# Designing a nanobody against a Nitrososphaerota signal-transduction protein

How can one binder satisfy a surface that mixes charged arginines, exposed backbone and nonpolar rings? Burying a ring can be favorable, but a polar group that loses its water needs a new partner. This site poses that problem on a signal-transduction protein from Nitrososphaerota, possibly a single domain of it.

Target sequence: MRVGEIMLRVNNVVDAGITVREAAILMDRLDTGYLLVKSEDKLVGIFTERDAVRRVLATGLDHTRTKVADVMSFPVIGVSPDTSVEDAVVLMAMHGFRRLPVVSKEGRLEGVVTITEAARALASMQKTVEELFQHLLRVVKTDEETKKPMYD

Starting nanobody: QVQLQESGGGLVQAGDSLRLSCAASGRSLSNHAMGWFRQAPGKEREFVAASFTETYYADSVKGRFTISRNNAKNTVYLQMNSLKPEDTAVYYCVAFKPGPGTNPRYPEDIDYWGQGTQVTVSS

The predicted pose of the binder on its target:
């Protein structure tokens, strides 16, 4: 199963040239703690509430004049739509991320895969394999039980 | 343990070009961004460029400098064109893990630093 099959489309995307104030207003309006930041149709960074606290509020920068591009987190760690769900989960676990942007080869943002969606996909796959395995066990047990001395 | 070794620095005239190289040793940095900082005399260290899946540049060098990377060799390059006297600095190779909360403009977010190579641009 591939990340592109389970990723979510998102609307919390902004241009790198907006101000921190504009970003904060949008985060509040969308009830989200992060924004994906684009420049020239490519994903270039992530701006988080933590970035706003650490790099704007705590440092005394003017949030009405500071651009998101100046204080955002970058580079972005992301995956392609063709990345396996298993590999995406490993990457999230390795870095402690709860989500990963999904990015085309050209750098366009395609969506976001979350740990929740990835976990659901993996659980569903495991359940399907377990169900198939139990079916195979019933067939094998039936064959073993009917392999008593030959009947005719 | 990671070690970063720069090469290619030197003395040049304004308008000239230089190419810096940085080789990493010790272990693979495939999960790391690599890049460059510089420090001019009497000034703070400043971000120059970084390469991961995309490239990033300081405004002062955009259009003049090009970063490139050979992941198989754990090597990053900085092609510096149209050099100006203001580009005179010690150039440090850097490596860091990207992700939320990391901004390479902040030296405290850098995981590994090279020893630096001097670039001097005379007018």

Residues are numbered sequentially along each chain, not by an antibody scheme, and replacements are always in the binder. All structures and outcomes are computed, and no experiment backs them.

## Round 1: Tyr56 to Gln, Pro98 to Glu

Q: Tyr56 in CDR2 lies against the target's Val44, Phe74 and Pro75, and Pro98 in CDR3 against its Pro75 and Ile77. What happens with Gln56 and Glu98?

A: The pair ranks far below the starting design, which remains the running best. No reliable pose emerges. Polar groups probably suit this nonpolar patch poorly, though neither replacement is tested alone.

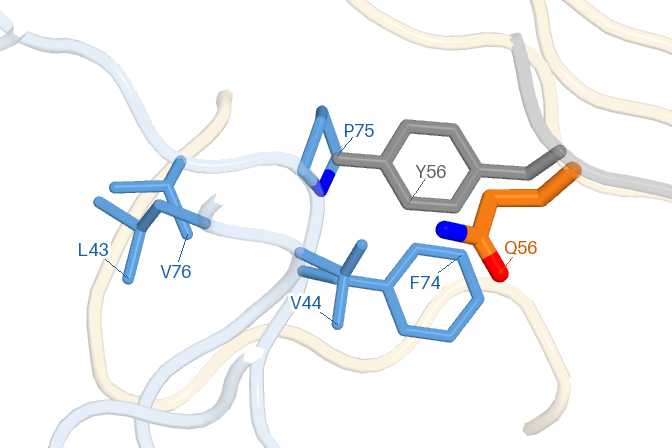
Tyr56 to Gln near the target's Val44, Phe74 and Pro75, with the old side chain gray, the new one orange and target residues blue. These views use one predicted model apiece and draw its polar contacts as dashes; the text follows the consensus of the predictions, so the two can differ.

## Round 2: Pro104 to Ala, Arg105 to Asn

Q: Both CDR3 residues touch the target's Phe74, and Arg105 hydrogen-bonds to the backbone of its Ala69. How do Ala104 and Asn105 compare?

A: The score is essentially unchanged, and the running best stays. Both still touch Phe74. The Ala69 bond disappears, while Ala104 gains a backbone hydrogen bond with Phe74. These and other shifts may cancel out.

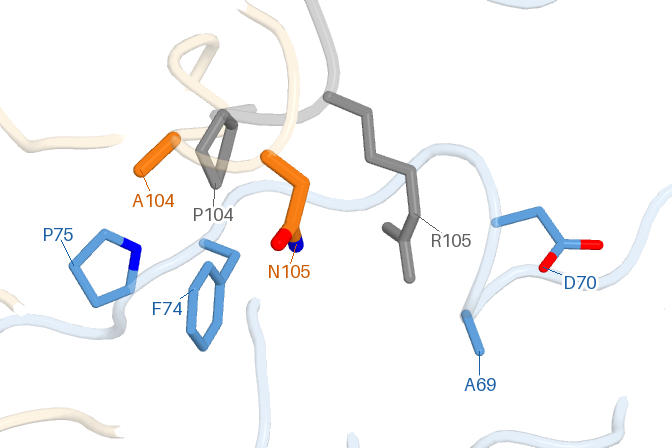
Pro104 to Ala and Arg105 to Asn beside the target's Ala69, Asp70, Phe74 and Pro75.

## Round 3: Gly101 to Ser, Asn103 to Ser

Q: In CDR3, Gly101 hydrogen-bonds through its backbone to the target's Arg54, Arg55 and Ser73. Asn103 touches the target's Arg55 and Phe74 and bonds to its Met72 backbone. What do two serines do?

A: Predicted binding is much stronger, and both are carried forward. Ser101 keeps the arginine bonds, hydrogen-bonds to the target's Thr48 and rests against its Arg50. Ser103 only grazes the target. The new hydroxyl bond may help, but the credit belongs to the pair.

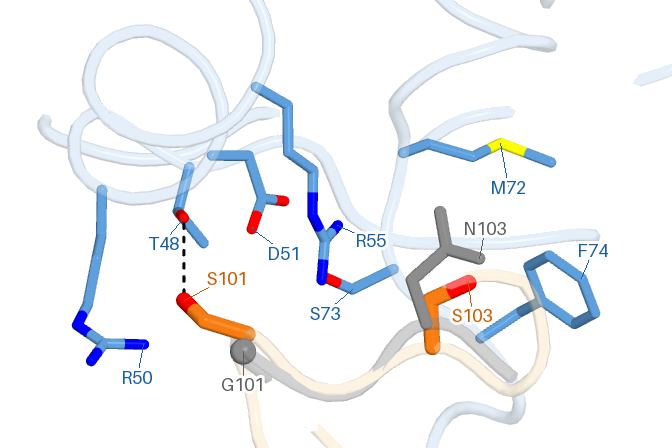
Gly101 to Ser and Asn103 to Ser among the target's Thr48, Arg50, Arg55 and Phe74.

## Round 4: Lys97 to Leu

Q: Lys97 in CDR3 hardly reaches the target's His95. How does leucine fare?

A: It is superior by the score and joins the running best. Leu97 packs against His95, probably because an uncharged, branched chain covers the ring better than a flexible, charged one.

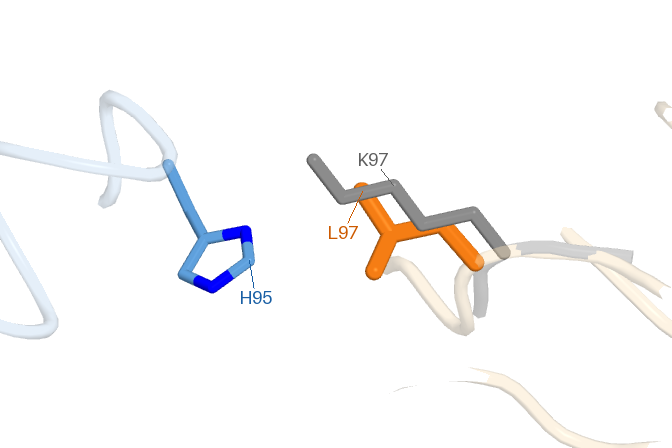
Lys97 to Leu beside the target's His95.

## Round 5: Pro104 to Val

Q: The binder's Pro104 rests on the target's Phe74. What does valine do there?

A: It is computed to be highly unfavorable and is dropped. Val104 adds a backbone bond with Phe74 and touches the target's Pro75, which the binder's Pro98 no longer reaches. Its branched side chain may distort the loop.

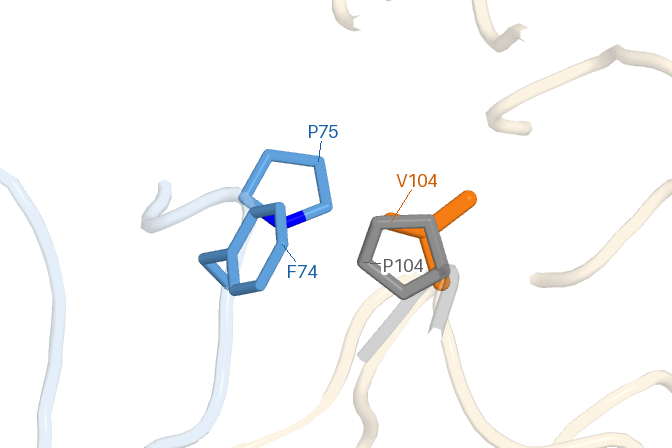
Pro104 to Val beside the target's Phe74 and Pro75.

## Round 6: Ser101 to Gly

Q: Ser101 engages the target's Thr48, Arg50, Arg54 and Arg55. What follows if glycine returns?

A: The design ranks lower, so serine stays. Gly101 makes only backbone bonds, to the target's Arg55 and Ser73. This isolates a contribution from Ser101, plausibly through its bond to Thr48.

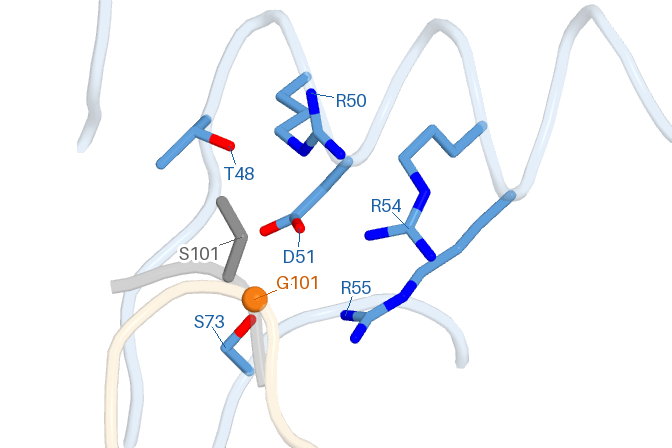
Ser101 to Gly near the target's Thr48, Arg50, Arg54, Arg55 and Ser73.

## Round 7: Leu97 to Lys, Thr102 to Ser

Q: Leu97 covers the target's His95, and the Thr102 backbone in CDR3 bonds to its Ser73 and Phe74. How do Lys97 and Ser102 perform?

A: Predicted binding is weaker, and neither is kept. Ser102 preserves both bonds, but Lys97 scarcely meets His95. That loss fits round 4, although Ser102 may also contribute.

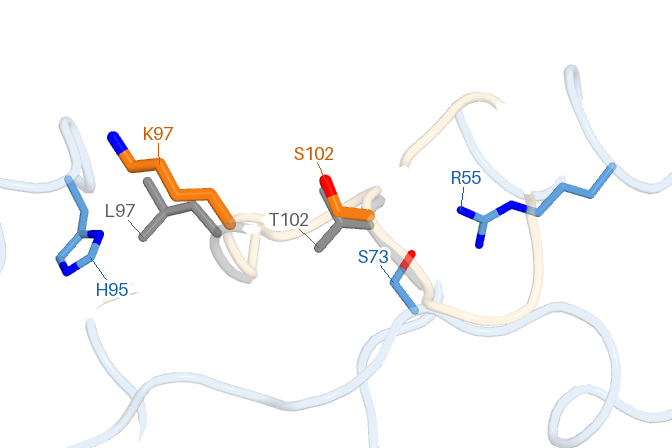
Leu97 to Lys and Thr102 to Ser with the target's Arg55, Ser73 and His95.

## Round 8: Tyr56 to Asn

Q: Tyr56 now contacts the target's Phe74 and Pro75. What is the effect of asparagine?

A: The variant is inferior by the score, so tyrosine remains. Asn56 reaches only Phe74, and the binder's Arg105 loses its bond to the target's Ala69. A short amide probably covers this patch less well than a ring.

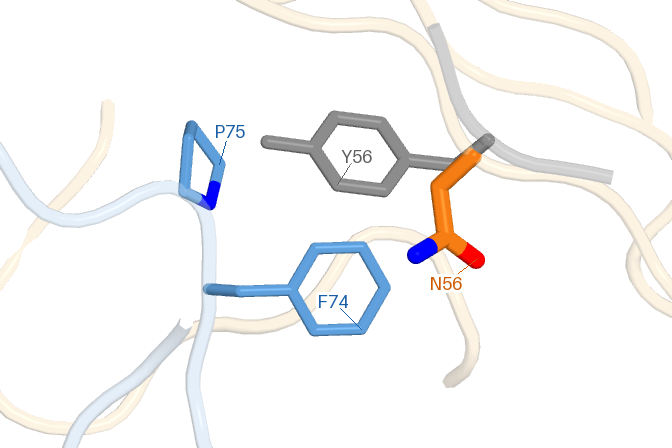
Tyr56 to Asn beside the target's Phe74 and Pro75.

## Round 9: Ser103 to Phe, Arg105 to Phe

Q: Ser103 brushes the target's Arg55 and its Met72 to Phe74 stretch. Arg105 touches that Phe74 and bonds to the target's Ala69 and Asp70 backbone. What about two phenylalanines?

A: They rank far lower and are discarded. The model finds no dependable pose. Crowding at 103 or the loss of hydrogen-bond donors at 105 could be responsible.

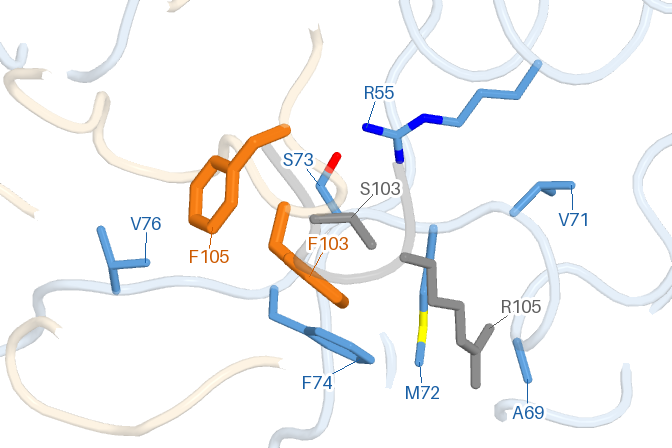
Ser103 to Phe and Arg105 to Phe near the target's Arg55, Ala69, Met72 and Phe74.

## Round 10: Tyr106 to Asp

Q: Tyr106 in CDR3 lies against the target's Arg55. How does a negative charge compare?

A: Aspartate is computed to be unfavorable, and the running best holds. Asp106 forms salt bridges with the target's Arg54 and Arg55, while the binder's Pro98 leaves the target's Ile77. The charge pairs apparently do not make up for the lost ring.

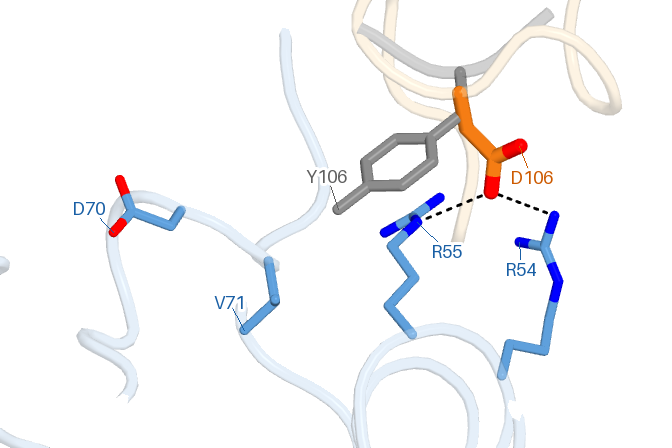
Tyr106 to Asp beside the target's Arg54 and Arg55.

## Round 11: Tyr106 to Gln

Q: What if glutamine takes over Tyr106's place against the target's Arg55?

A: Predicted binding is much weaker, so Tyr106 is retained. Gln106 still touches Arg55, but the binder's Arg105 loses its bond to the target's Ala69. Glutamine offers arginine neither an aromatic face nor an opposite charge, which may explain the larger drop.

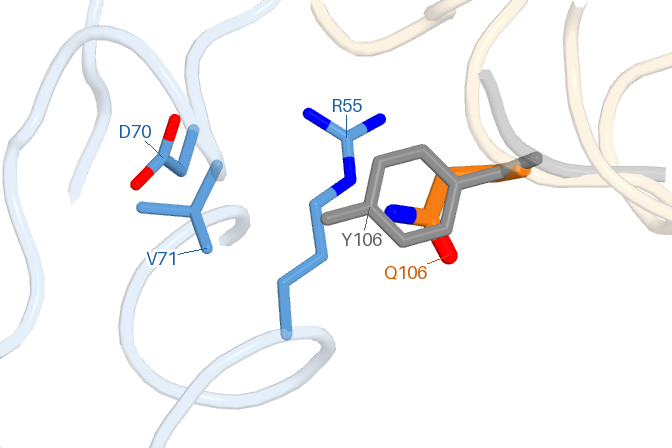
Tyr106 to Gln near the target's Arg55, Asp70 and Val71.

## Round 12: Phe52 to Tyr, Thr102 to Ser

Q: Phe52 in CDR2 touches the target's Pro75, and Thr102 bonds to its Ser73 and Phe74. What comes of Tyr52 with Ser102?

A: The pair ranks lower and is set aside. Those contacts all persist, so they do not explain the result.

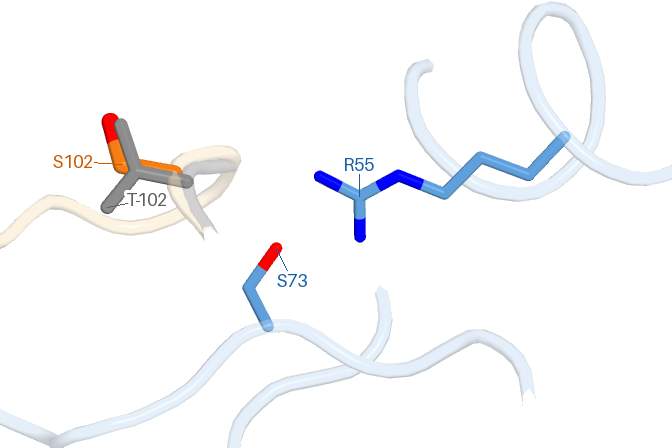
Thr102 to Ser beside the target's Arg55 and Ser73.

## Round 13: Pro104 to Trp

Q: Pro104 sits against the target's Phe74. How does tryptophan do?

A: By the score it is far inferior, and proline stays. Trp104 touches both Phe74 and the target's Pro75. As with valine, the extra contact may come at the expense of loop shape.

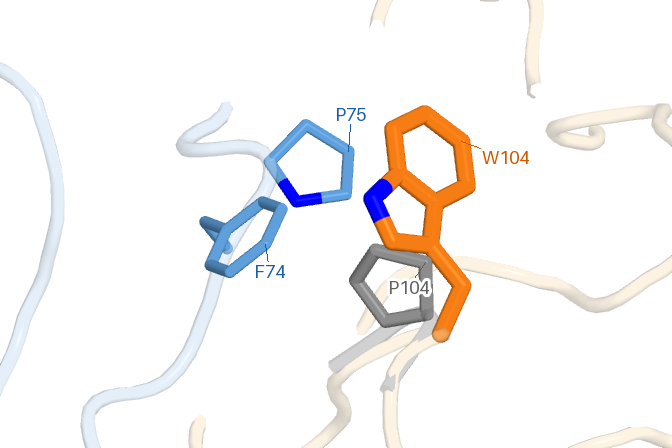
Pro104 to Trp beside the target's Phe74 and Pro75.

## Round 14: Ala33 to Val

Q: Ala33 in CDR1 has no consistent target contact. What does valine change?

A: The design ranks higher and becomes the running best. Val33 reaches the target's Pro75, taking over from the binder's Phe96 and Pro98, and Pro98 now meets the target's His95. The added methyl groups probably fill a nonpolar gap.

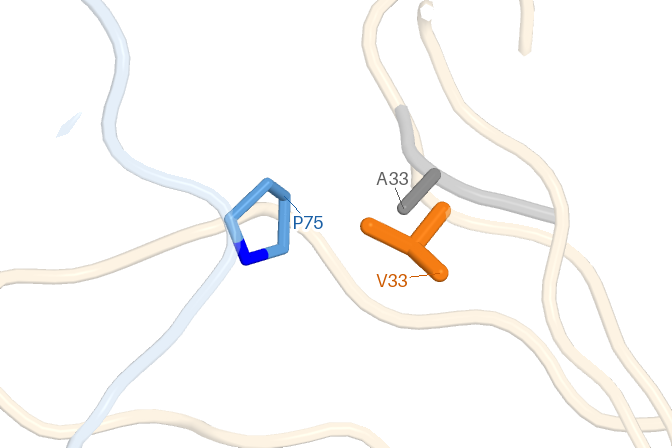
Ala33 to Val beside the target's Pro75.

## Round 15: Ser103 to Arg

Q: Ser103 now rests on the target's Phe74. What happens with arginine?

A: It is computed to be strongly unfavorable, and serine is kept. No trustworthy pose results. Its bulk, or its charge near the target's Arg55, may be the cause.

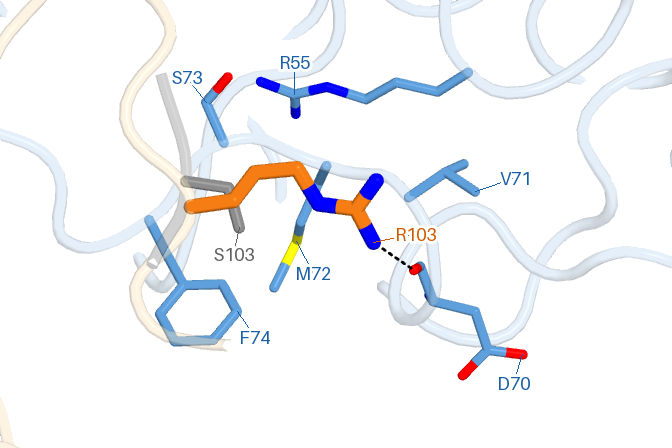
Ser103 to Arg near the target's Arg55, Asp70 and Phe74.

## Round 16: Pro104 to Asn

Q: How does asparagine compare with Pro104 against the target's Phe74?

A: It ranks far lower, leaving the running best unchanged. Asn104 bonds to the Phe74 backbone and touches Phe74 and the target's Pro75. Since only alanine, in a paired replacement, is tolerated, compactness may be what matters.

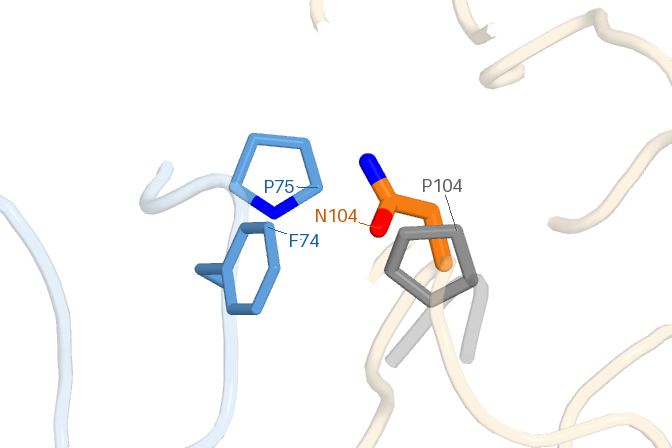
Pro104 to Asn beside the target's Phe74 and Pro75.

## Round 17: Ser103 to Tyr

Q: Ser103 touches the target's Phe74. What does tyrosine do in its place?

A: Predicted binding is far weaker, and the replacement is not kept. Tyr103 contacts the target's Arg55, Asp70 and Val71 and bonds to the Asp70 backbone, but the pose shifts and contacts with its Ile77, Met94 and His95 are lost. The ring seems too large for the original fit.

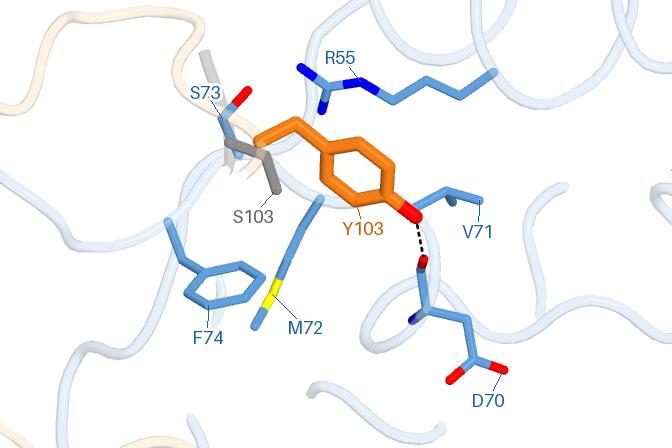
Ser103 to Tyr among the target's Arg55, Asp70, Val71 and Phe74.

## The resulting design

The overall best, from round 14, carries Ala33 to Val, Lys97 to Leu, Gly101 to Ser and Asn103 to Ser. It ranks far above the start, with a confidently predicted interface.

Final nanobody: QVQLQESGGGLVQAGDSLRLSCAASGRSLSNHVMGWFRQAPGKEREFVAASFTETYYADSVKGRFTISRNNAKNTVYLQMNSLKPEDTAVYYCVAFLPGPSTSPRYPEDIDYWGQGTQVTVSS

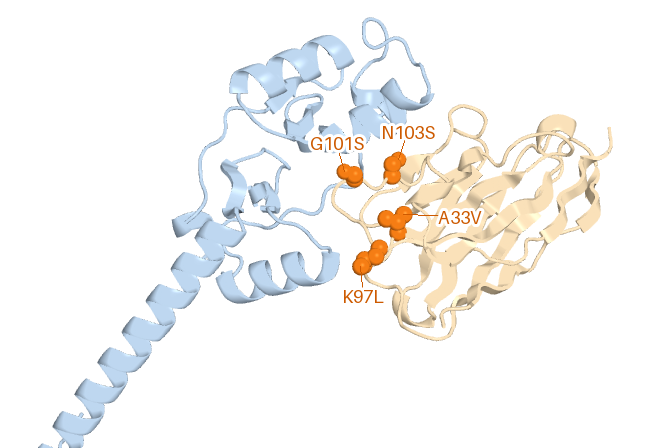
The final complex, with the target pale blue, the binder pale orange and the side chains that differ from the start as orange spheres.

## What this target wants

The predictions favor nonpolar cover for the target's Phe74, Pro75, Ile77 and His95, supplied by the binder's Val33, Phe52, Tyr56, Leu97, Pro98 and Pro104. On the polar side, they favor a small hydroxyl at binder position 101, facing the target's Thr48, and an aromatic ring at 106, against its Arg55. The modelled interface also uses backbone bonds from Thr102, bonds from Arg105 to the target's Ala69 and Asp70 backbone, and salt bridges from Asp109 to its Arg54 and Arg55.

The predictions argue against bulky residues at binder position 103, anything larger than proline at 104, and trading the tyrosines at 56 or 106 for smaller polar side chains. At this site, added contacts seem to help only when the rest of the binder can keep its fit.